Researcher: The target is a TfoX N-terminal domain-containing protein from Pseudomonadota, and the site is a patch of strands and adjoining loops.

Target sequence: MSVSREYVTFVLDQLAPLGVVETRRMFGCVALFQAGRMFALLDGDAQLYIKADDQNRERFIAEGFPPFTYVTTRRSGGQQEVTLGYYRIAEELVEDNQELLRWAHEGLAAAMRTPEKKPRKTTKKPGVKA

Starting minibinder: NNYFNPGEFLMDNYDEVKEALRKAVEDYRGGRPVSEEELEKLMDRFIDTFAEMLEEGIKLENFEEELKKRMPELMQ

This is the structural model for those sequences.
């Protein structure tokens, strides 16, 4: 189950004033990047989620935007609800350029405030100088 | 593991997980390349496996070898 390319194109058109936005498919979602930093994602139900951090999370909560959550099965067989730091914005806001861009800027700000934790390499990082 | 978020870890390390999967799939197929399109579909299909591996304590650097071991079962 994956988000349609047509919807991705629509969202990118709405985000055009943001500048260059790159997309990558990730686990049935489409992740949105600017300057190598992920600031948003589209899930398989075409819901747009915006990155949040400690500085902006309350803005999402105040609007009633729910976090991205899912339930996983633990090794012991129990279930655990896992919450990502991404919040779903209302579908009508995706069609409202000004509101969409305001929330997208919130996601970018959160992404830029987060120290880079994205490893370029996992097993070959030590001792490699390119 | 309550400070460890498998979903965020997988999103933050997507390239590394994808590369580990690519190598495991291509090894399973005798070295034949996997297309980006198929690889992305396999990433989606195996997300629960990746999360289980993380919960089992398998470190990202060992994903390739662990995935190679599981390939026959995963590709069934």

How do they meet?

Modeller: Binder helices 1 and 2 surround the target's loop residue Phe27, with polar contacts on either side. Every structure and effect on binding here comes from a model's assessment of the interface, computed rather than measured.

Researcher: The first round changes binder Asp12 to Gly in helix 1 and Glu55 to Leu in helix 2. Asp12 has no steady contact, and Glu55 grazes target Arg74. What happens?

Modeller: Predicted binding is greatly reduced, and the binder cannot be placed reliably. Glycine may loosen the helix, while leucine removes a negative charge near arginine.

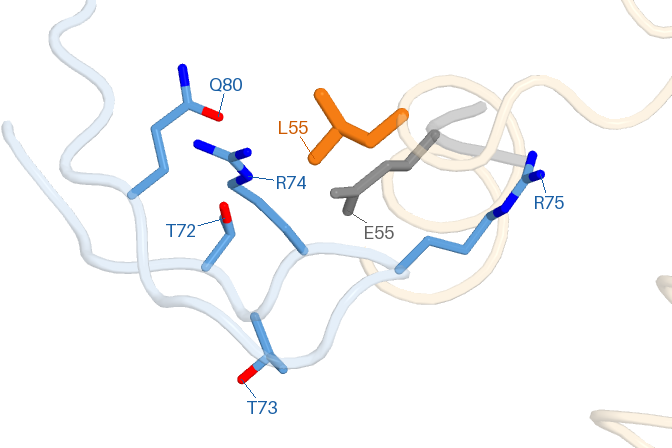
Glu55 to Leu, overlaid on the earlier pose near target Arg74 and Arg75, with the old side chain gray, the new one orange and target residues blue. Each close-up shows one of several predicted models, with close polar atoms joined by dashes; some don't hold up in repeat predictions, and the text doesn't count them.

Researcher: What about binder Tyr14 to Leu in helix 1 and Ile47 to Phe in helix 2? Both original residues touch target Phe27, and Tyr14 also meets target Met26.

Modeller: This ranks far worse, with no dependable pose. Leucine may not replace tyrosine's flat surface, or phenylalanine may crowd the pocket.

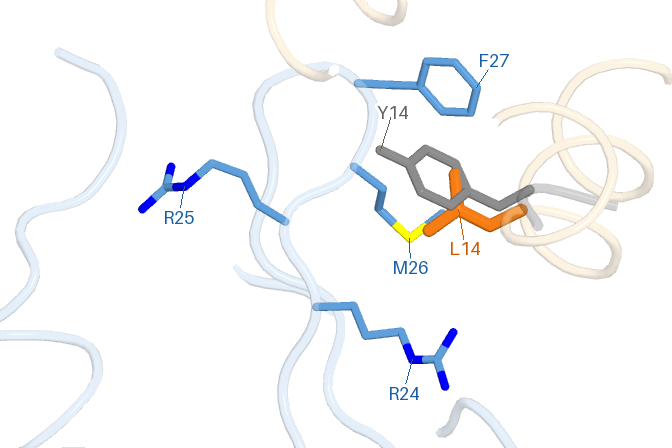
Tyr14 to Leu beside target Met26 and Phe27.

Researcher: Next, binder Phe50 to His and Glu61 to Asp. Phe50, in helix 2, rests against target Phe27; Glu61, in helix 3, has no lasting contact.

Modeller: The variant is much less likely to bind, by the model, and its placement is uncertain. Histidine is smaller and more polar, so it probably shields target Phe27 poorly.

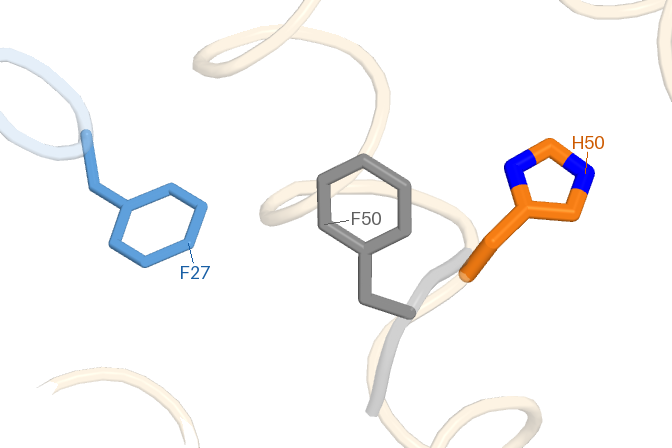
Phe50 to His, overlaid on the earlier pose beside target Phe27.

Researcher: And binder Glu16 to Tyr with Phe50 to Ile? Glu16, in helix 1, lies against target Pro119, and Phe50 against target Phe27.

Modeller: It is expected to be a far weaker binder. No clear complex emerges. Branched isoleucine may lack the ring's reach, though the tyrosine could also contribute.

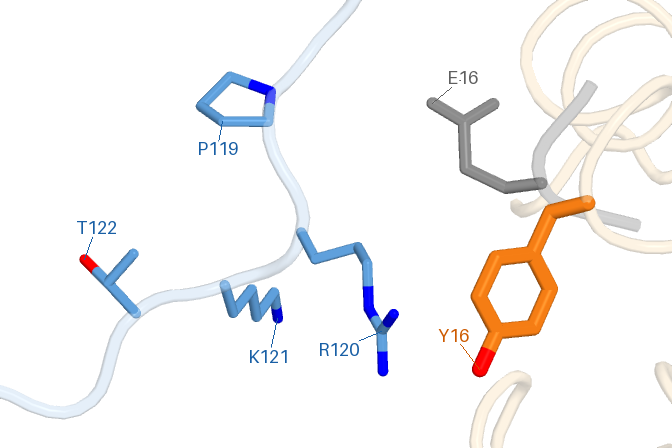
Glu16 to Tyr near target Pro119 and Arg120.

Researcher: This round pairs binder Tyr14 to Phe with Asp15 to Tyr. Tyr14 covers target Met26 and Phe27, and its neighbor forms a salt bridge with target Arg24.

Modeller: The pair is predicted to diminish binding sharply, leaving no reliable pose. Phenylalanine keeps the ring, so the missing salt bridge is a plausible cause, but the lost hydroxyl may matter too.

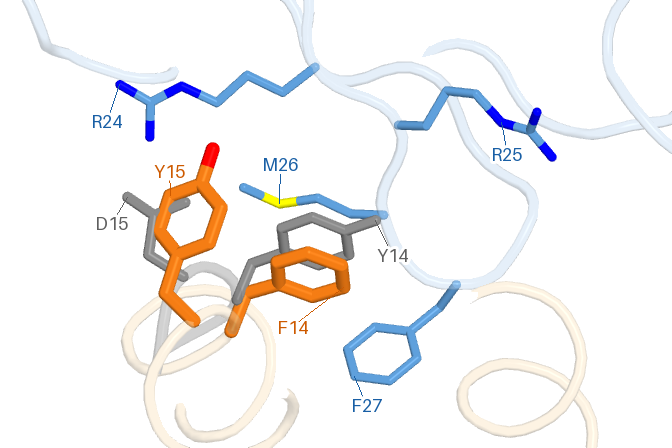
Tyr14 to Phe and Asp15 to Tyr near target Arg24, Met26 and Phe27.

Researcher: How about binder Phe50 to Trp and Glu56 to Asp, both in helix 2? Phe50 meets target Phe27, and Glu56 brushes target Arg75.

Modeller: Predicted binding is essentially unchanged, so the starting design remains the running best. Trp50 still touches target Phe27, and Asp56 forms a salt bridge with target Arg75. A large aromatic seems acceptable at position 50, although the two effects could offset each other.

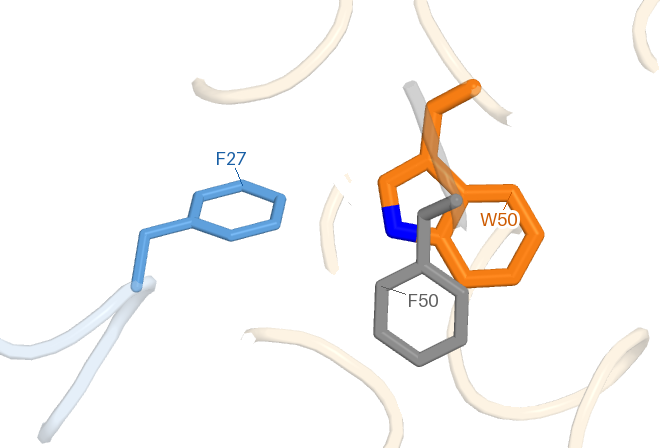
Phe50 to Trp beside target Phe27.

Researcher: Now binder Glu8 to Thr and Gly57 to Tyr. Glu8, in helix 1, leans on target Leu84 and hydrogen-bonds to the backbone of target Gly85. Gly57, in a loop, makes no steady contact.

Modeller: That ranks far worse and has no trustworthy placement. Threonine may be too short for the hydrogen bond, and the loop may need glycine's flexibility.

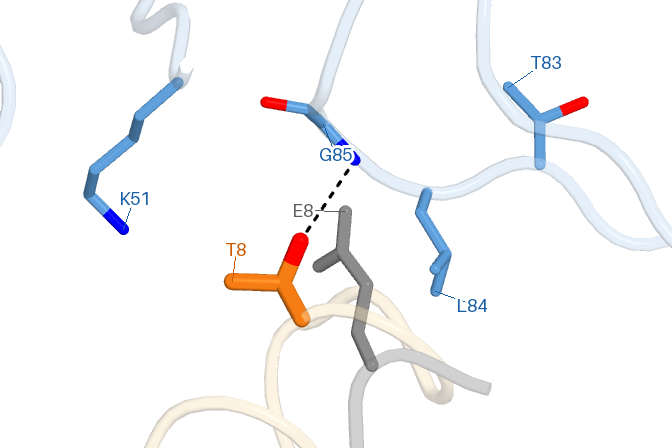
Glu8 to Thr near target Leu84 and Gly85.

Researcher: What of binder Met11 to Phe and Ile47 to His? Met11, in helix 1, touches target Met26, Phe27 and Met38; Ile47 touches target Phe27.

Modeller: Predicted binding is greatly improved, and both substitutions enter the running best. Phe11 keeps methionine's partners and adds target Cys29 and Leu84. His47 stays against target Phe27 and also meets target Tyr70, hydrogen-bonding to it. The phenyl ring probably fills a hydrophobic patch more fully while histidine suits its polar edge, but neither can be credited alone.

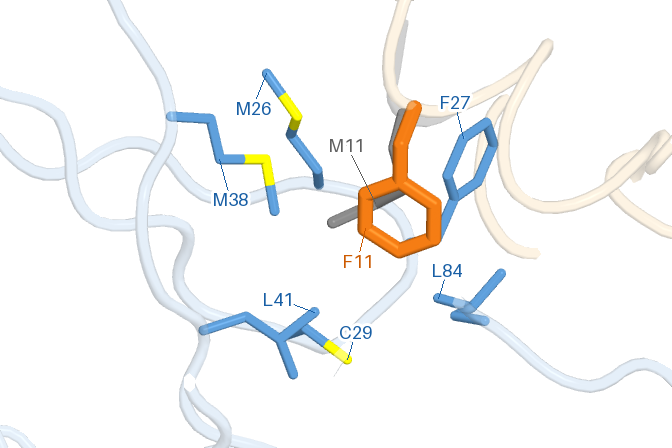
Met11 to Phe among target Met26, Phe27, Cys29, Met38 and Leu84.

Researcher: On that design come binder Asn2 to Ser and Asp48 to Pro. Asn2, in the opening loop, has no steady partner. Asp48, in helix 2, touches target Thr72 and Thr73 and hydrogen-bonds to the latter's backbone.

Modeller: This is expected to be a weaker binder than the running best. Neither new residue holds a contact. Binder Glu52 also loses its hydrogen bond to the backbone of target Arg75, and binder Glu55 its salt bridge with target Arg74. Proline probably distorts helix 2, which would explain those further losses.

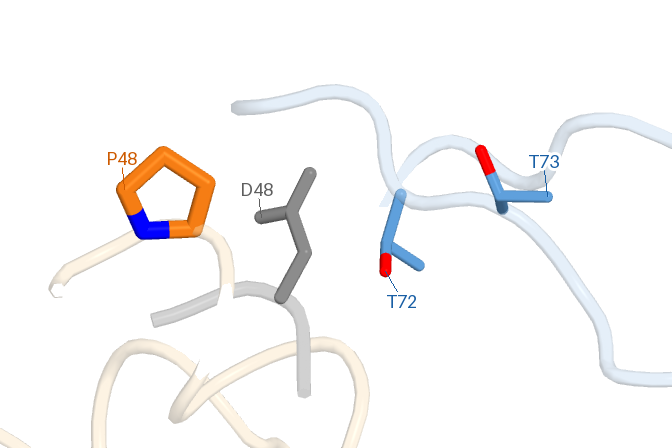
Asp48 to Pro beside target Thr72 and Thr73.

Researcher: And binder Asn13 to Gln with Glu16 to Ser, in helix 1? Asn13 hydrogen-bonds to target Lys117, while Glu16 now just reaches target Arg120.

Modeller: Predicted binding is sharply reduced, with no settled pose. Glutamine's extra length may spoil the hydrogen bond and serine may weaken the helix, but such modest contacts hardly explain so large a drop.

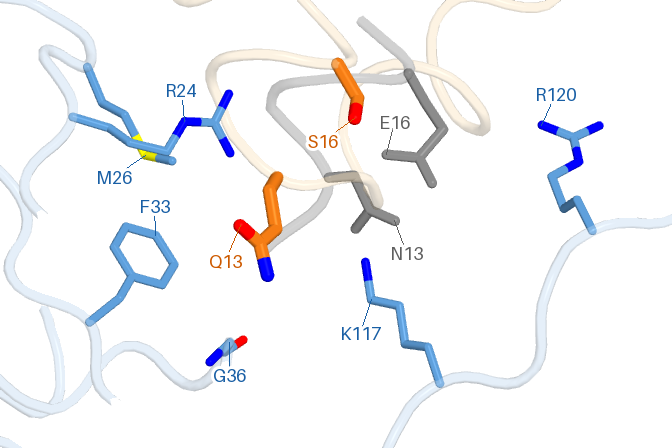
Asn13 to Gln and Glu16 to Ser, overlaid on the earlier pose near target Lys117 and Arg120.

Researcher: Next are binder Phe50 to Gly and Glu52 to Arg, in helix 2. Phe50 contacts target Phe27; Glu52 lies along target Arg74 and bonds to the backbone of target Arg75.

Modeller: By the model, this is far less likely to bind, and its position is unresolved. Glycine removes the ring and arginine brings positive charge toward the target's arginines. Either could be responsible.

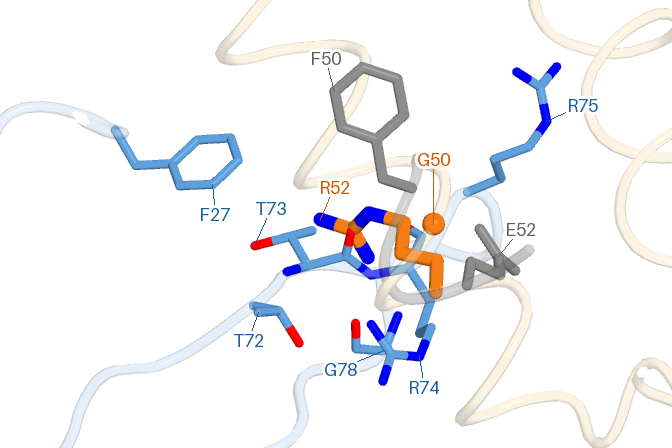
Phe50 to Gly and Glu52 to Arg, overlaid on the earlier pose near target Phe27, Arg74 and Arg75.

Researcher: What about binder Tyr3 to Ser and Glu52 to Asp? Tyr3, in the opening loop, skims target Thr83, and Glu52 has those contacts with target Arg74 and Arg75.

Modeller: It ranks far worse, without a convincing complex. Aspartate keeps the charge, so reach may matter at position 52, though losing the tyrosine is another possible cause.

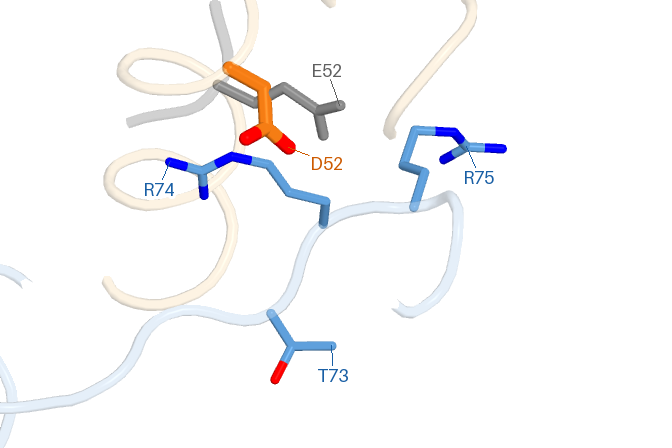
Glu52 to Asp, overlaid on the earlier pose beside target Arg74 and Arg75.

Researcher: This round has binder Gly7 to Phe and Asp44 to Gln. Gly7, in helix 1, lightly touches target Tyr70, Val82 and Leu84. Asp44, in helix 2, sits against target Phe27 and hydrogen-bonds to the target backbone at Phe27 and Gly28.

Modeller: Together they are predicted to diminish binding greatly, and no pose is dependable. A ring may not fit where glycine sits, and glutamine may miss the backbone groups that short, charged aspartate holds.

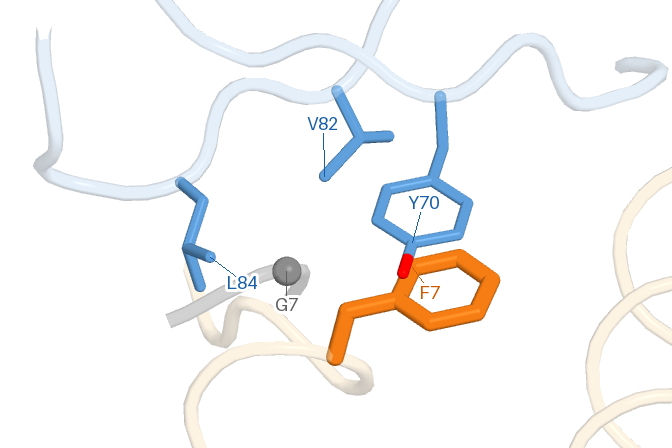
Gly7 to Phe near target Tyr70, Val82 and Leu84.

Researcher: How do binder Leu10 to Tyr and Tyr14 to Trp fare? Both helix 1 residues touch target Phe27, and Tyr14 also touches target Met26.

Modeller: The result is expected to be a much weaker binder, with uncertain placement. Enlarging both side chains probably overfills the space around target Phe27.

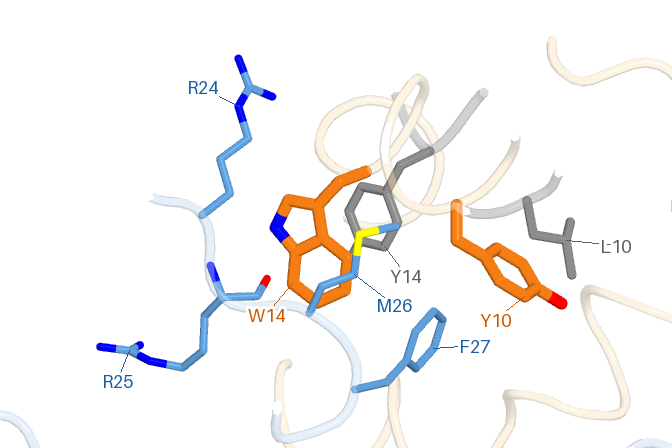
Leu10 to Tyr and Tyr14 to Trp beside target Met26 and Phe27.

Researcher: And binder Asn5 to Thr with Asp44 to Phe? Asn5, in the opening loop, hydrogen-bonds to the target backbone at Thr83, as Asp44 does at Phe27 and Gly28.

Modeller: Predicted binding is heavily reduced, and no reliable arrangement appears. Phenylalanine's side chain cannot make aspartate's hydrogen bonds. Both variants at position 44 suggest those bonds matter, though each carries another substitution.

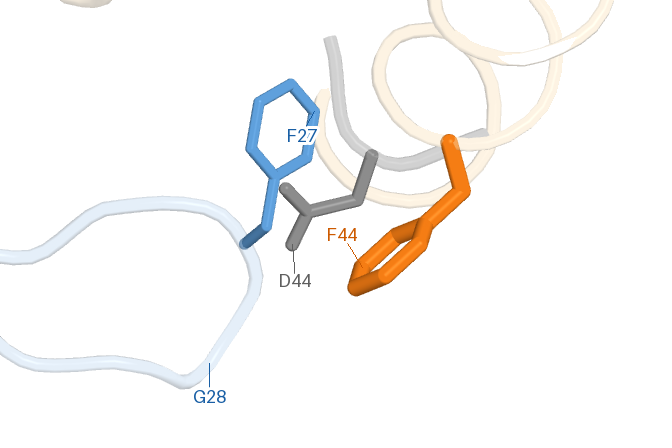
Asp44 to Phe beside target Phe27 and Gly28.

Researcher: What about binder Lys23 to Pro in helix 1 and Thr49 to Asp in helix 2? Neither original residue has a steady target contact.

Modeller: The pair is predicted to boost binding, and both join the running best. Asp49 forms a salt bridge with target Arg75, while Pro23 has no lasting contact. Binder Asp48 loses its packing against target Thr73 but keeps the backbone hydrogen bond. The new charge pairing is the likely reason for the gain, although proline's effect is not isolated.

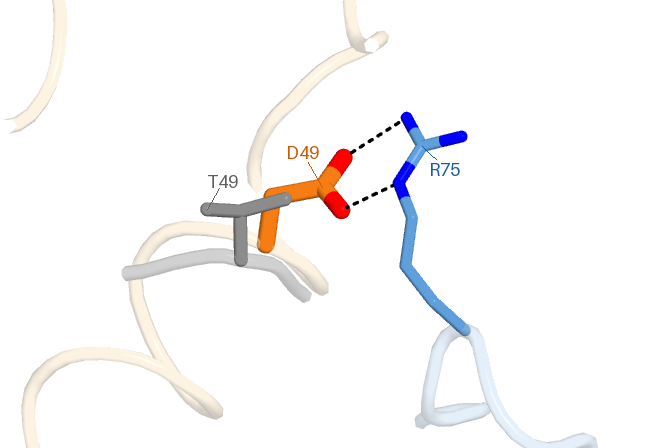
Thr49 to Asp beside target Arg75.

Researcher: Which design is best overall?

Modeller: The one carrying Met11 to Phe, Lys23 to Pro, Ile47 to His and Thr49 to Asp. It ranks far better than the start, and its interface is predicted with confidence.

Final sequence: NNYFNPGEFLFDNYDEVKEALRPAVEDYRGGRPVSEEELEKLMDRFHDDFAEMLEEGIKLENFEEELKKRMPELMQ

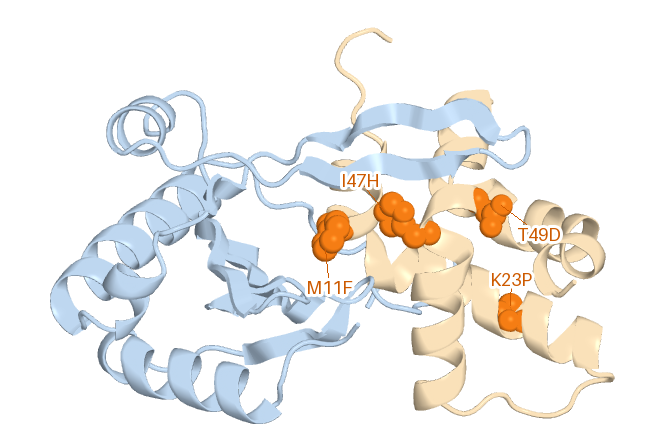
The whole final complex, with the target pale blue, the binder pale orange and side chains that differ from the start as orange spheres.

Researcher: What does this target want from a binder?

Modeller: The predictions favor a close-fitting pocket around target Phe27, built from binder Leu10, Phe11, Tyr14, Met43, His47 and a large aromatic, Phe or Trp, at position 50. Within it, Phe11 extends across the hydrophobic patch and His47 hydrogen-bonds to target Tyr70.

Around that pocket, they favor hydrogen bonds to the target backbone from binder Asn5, Glu8, Asp44, Asp48 and Glu52, and one from binder Asn13 to target Lys117. Acidic binder residues Asp15, Asp49 and Glu55 pair with target Arg24, Arg75 and Arg74, respectively.

Because the substitutions come in pairs, the cautions are inferences. The predictions appear to disfavor extra bulk at binder positions 7, 10 and 14, smaller side chains at 50, proline at 48, and replacing the backbone-bonding acids, even with similar residues.